# Mutational analysis of a minibinder against acetaldehyde dehydrogenase 1

The target was acetaldehyde dehydrogenase 1.

Target sequence: MKKIKCALIGPGNIGTDLLYKLRRSPVLEPVWMVGVDPASDGLARAREFGLKTTDKGVDGLLPHVVGDEIRIAFDATSAYVHRDNSDKLTALGVKMIDLTPAAIGPYCVPPVNLDAHLDSAQTNVNMVTCGGQATIPMVYAVSRVQPVAYGEIVATVSSRSVGPGTRKNIDEFTRTTSGAIEQVGGARKGKAIIVINPAEPPLIMRDTIHCLTDGPPDVDAITASVHAMVKEVQRYVPGYTLKNGPVFDGNRVSVFMEVEGLGDYLPKYAGNLDIMTAAAAATAERFAEQMLAATAATA

Starting minibinder sequence: MEIIKIFKIGDKNFFVVYSDDSTVAFEIEGKGIVVAHYSKELGLTLYFPNGIEESELDEETKEKIKEKAKKLIKENKEEYGEEIE

Co-folded model of the target and the binder:
């Protein structure tokens, strides 16, 4: 029955979709929505769900953190303000789940490296990118079997589900995702490509992953690893589907994924946003479970 | 979507809608998008992000797409004055 209380910062599409997921959490209780625009639809919706709200940014939340026992905060704002938000909240003992491009903490892809972040005293983890959340699990599924010299991914998302930040800085998105393919996915070299698809009606997110192994791929082991990883991601993203693969051509292993969103707040074609909010919620739930277990201990 | 160049392959127009020193995106006349990407590691790889599946193209057509993309990528590297190693 006891839940860990959390705050959402940024009442846009990501923050509002995340609110819907958190309201269903067995271990998290969203209690604050933080924004800067008093006319925000996201703030109004949070009030309808019974959350406290402020339009004064993080500064309007800080006086209430201790009294409302807030332990976890999600930052869905911007790279410009994330460091300030994080510094202020972590000083009060709050763990930060960073959905912004700022990436001041380590990258987190739940089925790949969350256990390591749980074992350390991390106060801030970053959710990479939507393309990263969709493709890095597959790169890791290959690299945990045998060395991957090169990982190349293409993430295709509907133009209707892409915010202004991604459109304005595609180079930053590709650079961040390429780096995380290496750092988290375990490929020695990574390359990410994003395609913003203007088709009408909108298509769901599609992802292609190519891994080049050093020597001949172990077909059976890689196939088992890929299927196991699909099941792991499906625990928090039910719409994560293996469309085709793994396909083997020489030392190249190819995997084709689709991501269909749940249709909570955002439409089903917004699989890119759904996987971001789902990964953030899953990450926070694991931290919450750890916090609840520590509280129950008699030591 | 801004059209950079037009090629005809078979009876269809292929509109180049993006081109740089490693990547070319084609819109196939009213159908969908094919992306060609060159890396040293994989060579030229085709991607089918929208509207058309790889199985809808025969091998001859895919090879023609690759050849046009390779030519454009080479021209882009030479236009920018980059050394090929």

All structures and outcomes described here were computed, so each verdict reflects a predicted interface and not a measured affinity.

## The loop following binder strand 5

The first design carried the binder mutation P49D, and the modelled interface improved greatly. P49, in the loop after strand 5, had rested against target T156 and V195. The aspartate instead lay against target R206 and formed a salt bridge with target K243. Its binder neighbor N50 also shifted, giving up side-chain contacts with target N197 and L203 for a hydrogen bond to T156 and a backbone hydrogen bond to N197. An acidic residue plausibly suited this basic patch, although removing the proline may also have let the loop settle differently. P49D became the baseline.

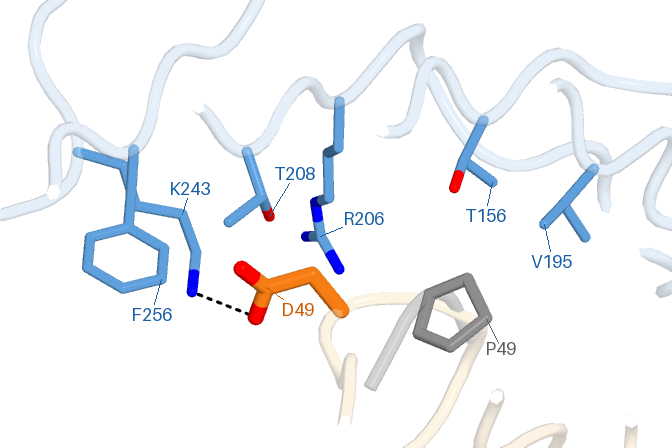
Close-up of P49D with target T156, V195, R206, T208, K243 and F256, showing the old side chain in gray, the new one in orange and target residues in blue. These views use one predicted model apiece and draw its polar contacts as dashes; only those that persist from model to model count as bonds in the text.

## Binder strands 4 and 5 and their adjoining loops

With E41T, the modelled interface deteriorated sharply. Binder E41, in the loop between strands 4 and 5, had lain against target Y150 and K189 and formed a salt bridge with the lysine. The threonine design could not be placed on the target with confidence, so its contacts could not be interpreted. Threonine is short and uncharged, which suggested that the reach or charge of the glutamate helped to anchor this end of the interface. E41 was retained.

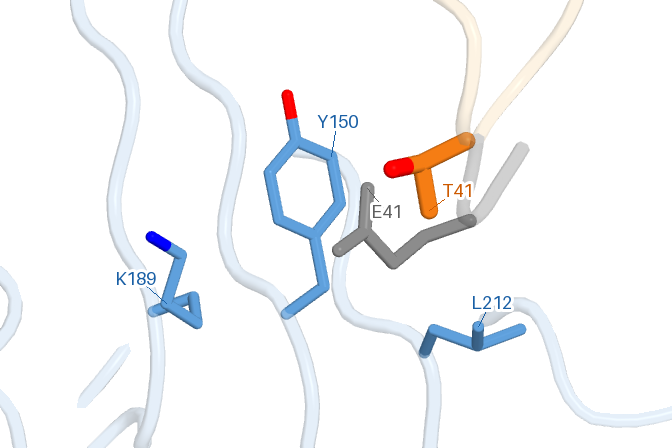
Position 41 of the binder in E41T, with target Y150, K189 and L212.

H37R, on binder strand 4, caused the modelled interface to deteriorate. In the baseline, H37 hydrogen-bonded to target E152 and sat against E152, K191 and I193. Arginine kept all three neighbors and formed a salt bridge with E152. New hydrogen bonds appeared elsewhere, but binder S39 lost contact with target Y150, binder Y47 no longer lay against E152, and the salt bridge between binder D49 and target K243 disappeared. The longer side chain may have disturbed the surrounding fit, and its positive charge may have been poorly suited to a site beside K191. The mutation was not kept.

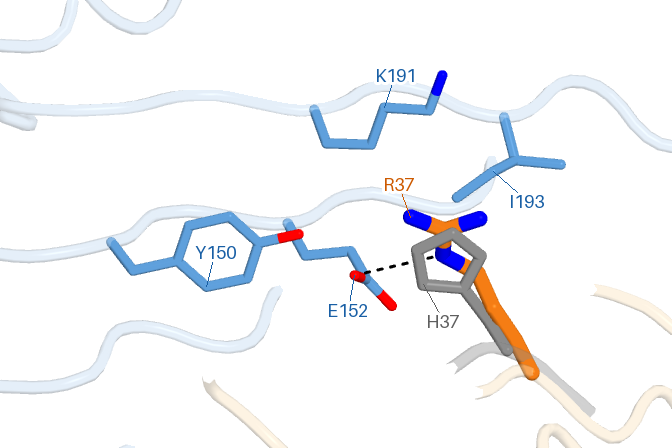
The H37R mutation beside target Y150, E152, K191 and I193.

The modelled interface improved when N50G was introduced next to binder D49. Glycine gave up the asparagine's hydrogen bond and side-chain contact with target T156 but preserved the backbone hydrogen bond to target N197. Meanwhile, binder I33 reached target P198, binder V35 reached V195, and D49 moved against T156. Removing the side chain probably allowed the loop and strand 4 to sit closer to the target. D49 lost its salt bridge with target K243 in the process, so that pair was evidently not required for a favorable prediction. The baseline was now P49D/N50G.

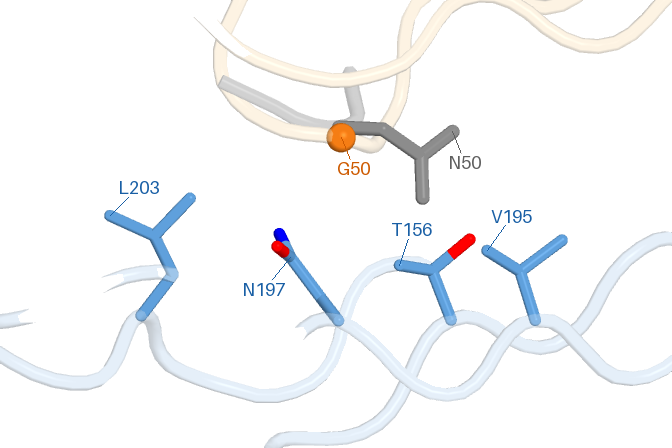
Binder mutation N50G, drawn with target T156, V195, N197 and L203.

L42Y, at the start of binder strand 5, produced a large deterioration of the modelled interface. L42 had nestled among target Y150, E152, H210, L212 and R252. In the mutant, the binder adopted a different pose, and the tyrosine made no consistent contact with the target. A rigid ring with a polar hydroxyl was probably too large for the space that leucine had filled. The baseline was unchanged.

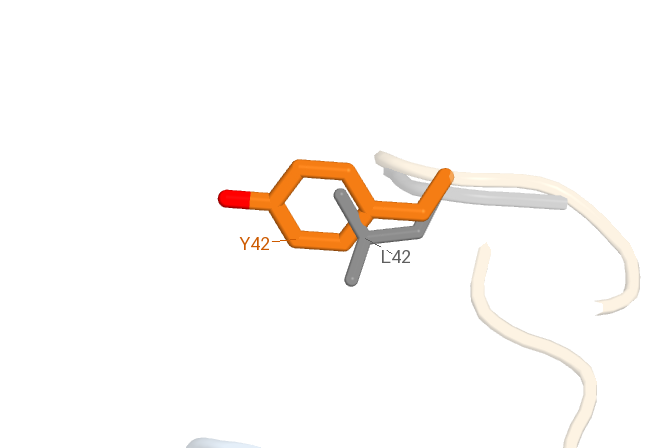
L42Y, with the previous binder superimposed on the new pose and no target residue near enough to be drawn.

The next design placed lysine at the same position, L42K, and the modelled interface again deteriorated severely. The pose changed, and K42 had no stable contact with any of the leucine's former partners, including the acidic target residue E152. Bulk alone was unlikely to explain both results, because lysine is slender, but its charge would be costly to bury near target L212 and R252. Together, the two mutations suggested a site that selected for a compact, nonpolar side chain. L42 stayed in place.

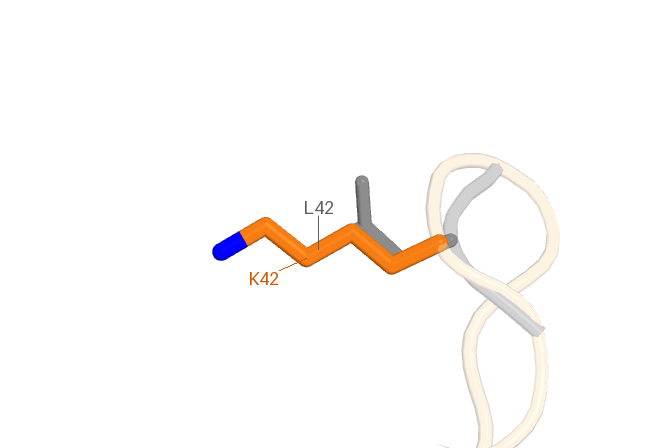
L42K, shown by overlaying the previous binder on the new pose, with no target residue within drawing range.

For V35F, on binder strand 4, the modelled interface deteriorated. Valine had touched only target V195, whereas phenylalanine reached V154, I193 and V195. These target residues form a hydrophobic patch on the sheet, so the wider contact looked chemically reasonable and did not itself explain the result. One possibility was that the large, flat ring fitted awkwardly between the two proteins. V35F was set aside.

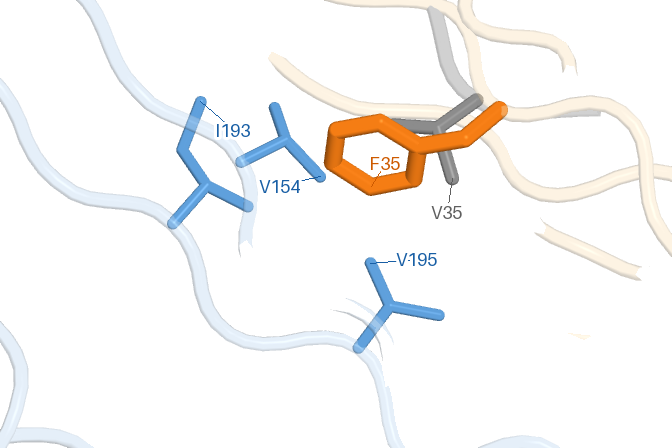
The V35F mutation with target V154, I193 and V195.

Y47V left the modelled interface essentially unchanged. Y47, on binder strand 5, had hydrogen-bonded to target E152 and lain across E152, V154, T208 and H210. Valine retained only the contact with V154. Nearby, binder D49 gained a hydrogen bond to the backbone of target T208 and recovered its salt bridge with K243, which may have offset the loss. The tyrosine ring and hydroxyl thus appeared dispensable despite their extensive contacts. With no clear gain, the baseline kept Y47.

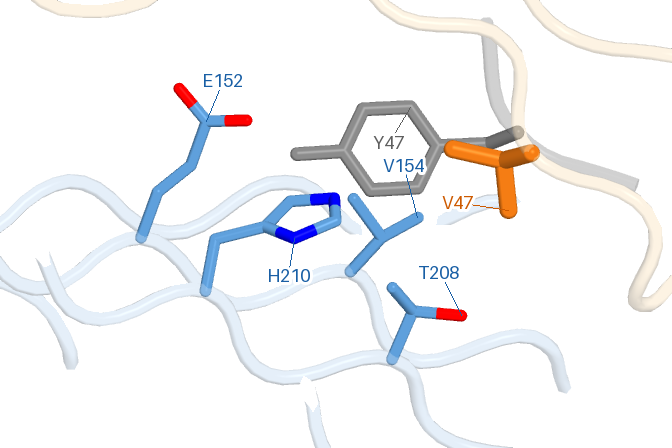
Close-up of Y47V alongside target E152, V154, T208 and H210.

When the same binder residue was mutated to lysine, Y47K, the modelled interface deteriorated markedly. K47 did not replace the tyrosine's hydrogen bond to target E152. It lay along target V154, D207 and T208 and hydrogen-bonded to T156 and the backbone of R206. Further hydrogen bonds formed elsewhere, but binder H37 no longer lay against target E152 and K191, and binder S39 parted from Y150. Since valine had been tolerated, loss of the ring was an unlikely sole cause. More probably, a positive charge in this partly hydrophobic site forced a rearrangement that the new hydrogen bonds could not repay. Y47K was discarded.

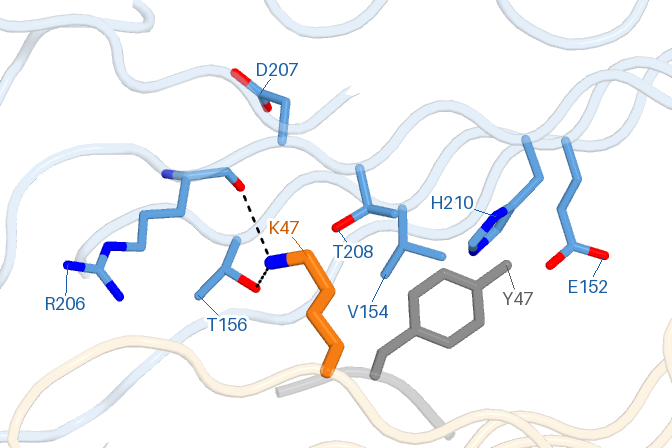
Binder mutation Y47K among target E152, V154, T156, R206, D207, T208 and H210.

## The region around target V195 and L203

A deterioration of the modelled interface followed G51N, in the loop after binder strand 5. G51 had only grazed target N197 and L203, and the asparagine made similarly faint contact with A199 and L203. Binder D49 left target T156 and R206 and hydrogen-bonded to N197, while binder I33 moved from target P198 to N197. The polar side chain apparently gained little beside two nonpolar residues and may have drawn the loop out of its earlier arrangement. G51 was retained.

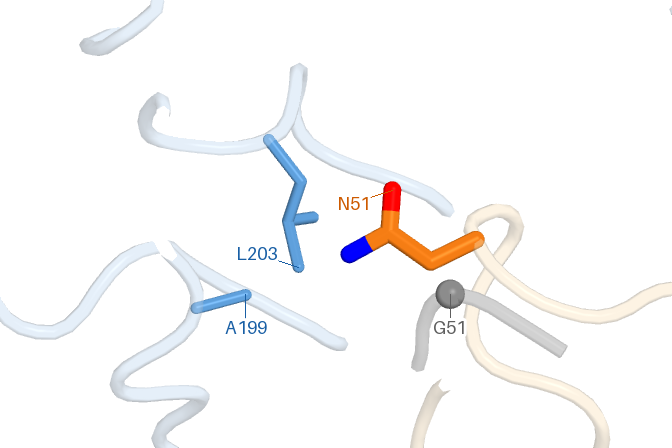
The G51N mutation near target A199 and L203.

The next design returned to binder strand 4 with V35L, and the modelled interface improved. Leucine extended the valine's contact with target V195 to include V154 and I193. Phenylalanine had reached these same residues with the opposite outcome, so the identity of the partners could not explain the difference. Shape was the likelier reason, as a smaller and more flexible aliphatic side chain could cover the patch without crowding it. V35L was carried forward, giving the baseline V35L/P49D/N50G.

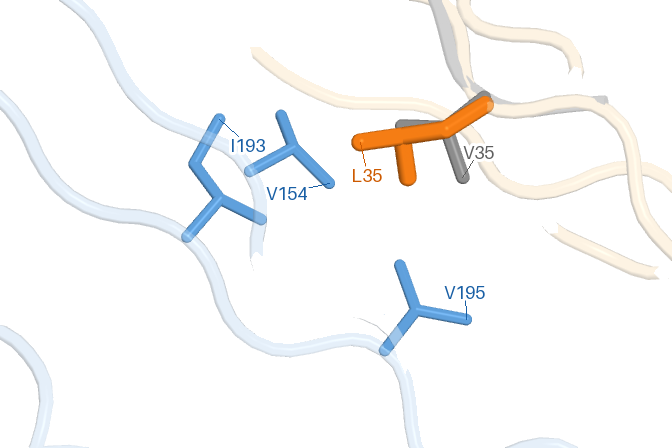
V35L shown against target V154, I193 and V195.

With G50L, the modelled interface deteriorated substantially. G50 had contributed a backbone hydrogen bond to target N197, whereas leucine pressed its side chain against T156, V195 and N197. Binder D49 regained the salt bridge with target K243 but lost its contact with T156 and its hydrogen bond to T208. Both asparagine and leucine had now fared worse than glycine here, suggesting that a side chain obstructed close approach or that the loop needed glycine's backbone freedom. The baseline kept G50.

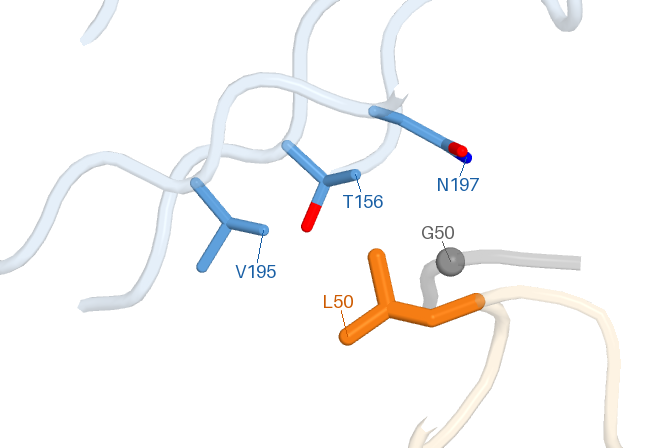
Close-up of G50L with target T156, V195 and N197.

A25L, on binder strand 3, improved the modelled interface. Alanine had made no consistent target contact, and leucine only brushed target V195. Binder I33 gained a contact with target N197, while binder E41 lost one with L212 and the backbone hydrogen bond from binder G50 to N197 disappeared. These small changes did not clearly account for the gain. Leucine may have extended the binder's hydrophobic surface near V195 or supported the neighboring strand. The mutation was added to the baseline.

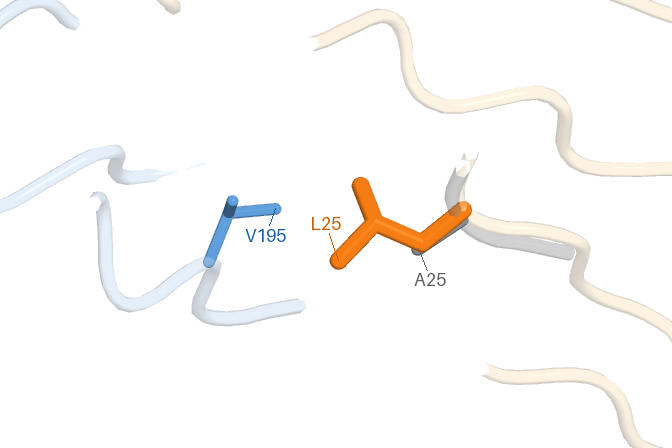
Binder mutation A25L and target V195.

G51P had no appreciable effect on the modelled interface. Glycine had been in marginal contact with target L203, whereas proline rested against both A199 and L203. Binder L25 and D49 gained contacts with target V195, and D49 exchanged its hydrogen bond to T208 for one to T156. However, D49 also left target R206, and binder L35 left V154. The nonpolar ring seemed to suit its neighbors better than asparagine had, but gains and losses apparently balanced. G51P was not adopted.

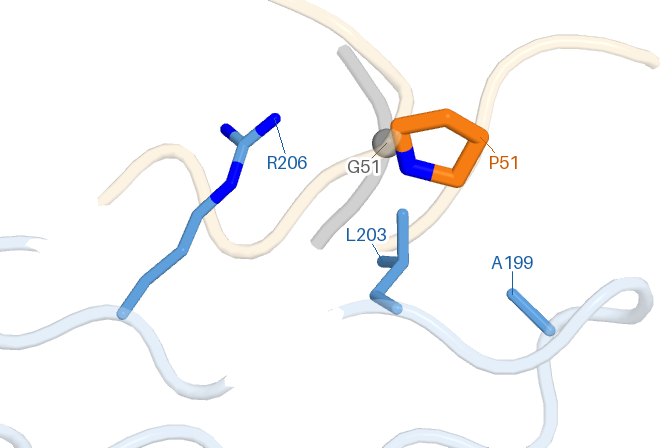
The G51P mutation with target A199, L203 and R206.

## Binder strand 2

After Y18E, the modelled interface was about the same as in the baseline. Neither the tyrosine nor the glutamate at this position on binder strand 2 made a consistent contact with the target. Exchanging an aromatic residue for an acidic one probably mattered little because the site lay outside the interface. Y18 was kept.

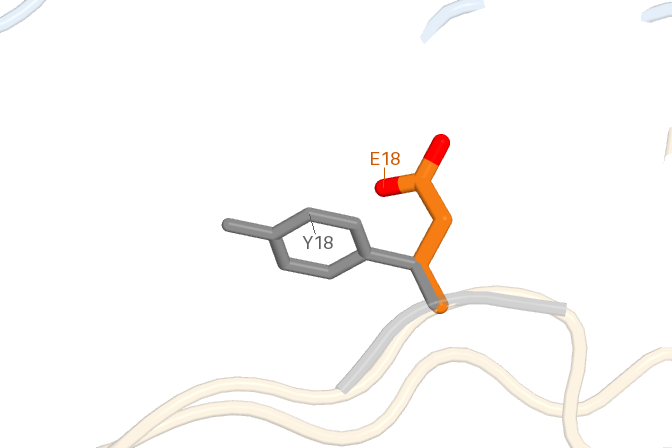
Close-up of Y18E, with no target residue close enough to appear.

## The resulting complex and the target's preferences

The best design overall was A25L/V35L/P49D/N50G. Its modelled interface was greatly improved over that of the starting design and was predicted with confidence.

Final minibinder sequence: MEIIKIFKIGDKNFFVVYSDDSTVLFEIEGKGIVLAHYSKELGLTLYFDGGIEESELDEETKEKIKEKAKKLIKENKEEYGEEIE

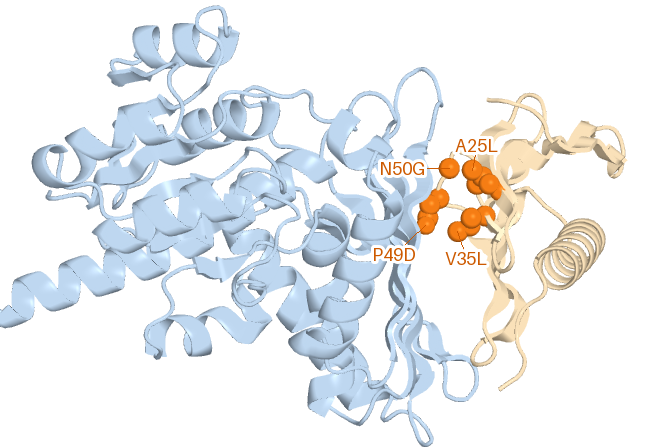
The whole final complex, with the target in pale blue, the binder in pale orange and the side chains that differ from the start as orange spheres.

The predictions favored a binder that covered the target's sheet with medium-sized nonpolar side chains and placed acidic residues at either end. Binder position 42 called for leucine among target Y150, E152, H210, L212 and R252, and position 35 did best with leucine over target V154, I193 and V195. Leucine was also preferred to alanine at binder position 25, on the margin of that patch. Histidine suited binder position 37 beside target E152, K191 and I193, while position 47 accepted either tyrosine or valine against target V154.

At one end, the predictions favored binder E41 paired with target K189. At the other, they favored binder D49 near target T156, R206 and T208, followed by glycine at position 50 and glycine or proline at 51. Binder E53 formed salt bridges with target R206 and K243, although its contribution was never tested by mutation.

The changes to avoid, according to the predictions, were positive charges at binder positions 37, 42 and 47, aromatic rings at 35 and 42, a short neutral residue such as threonine at 41, leucine or asparagine at 50, and asparagine at 51. Additional contacts or salt bridges were not sufficient for improvement, which appeared to depend more on side chains that fitted without displacing their neighbors.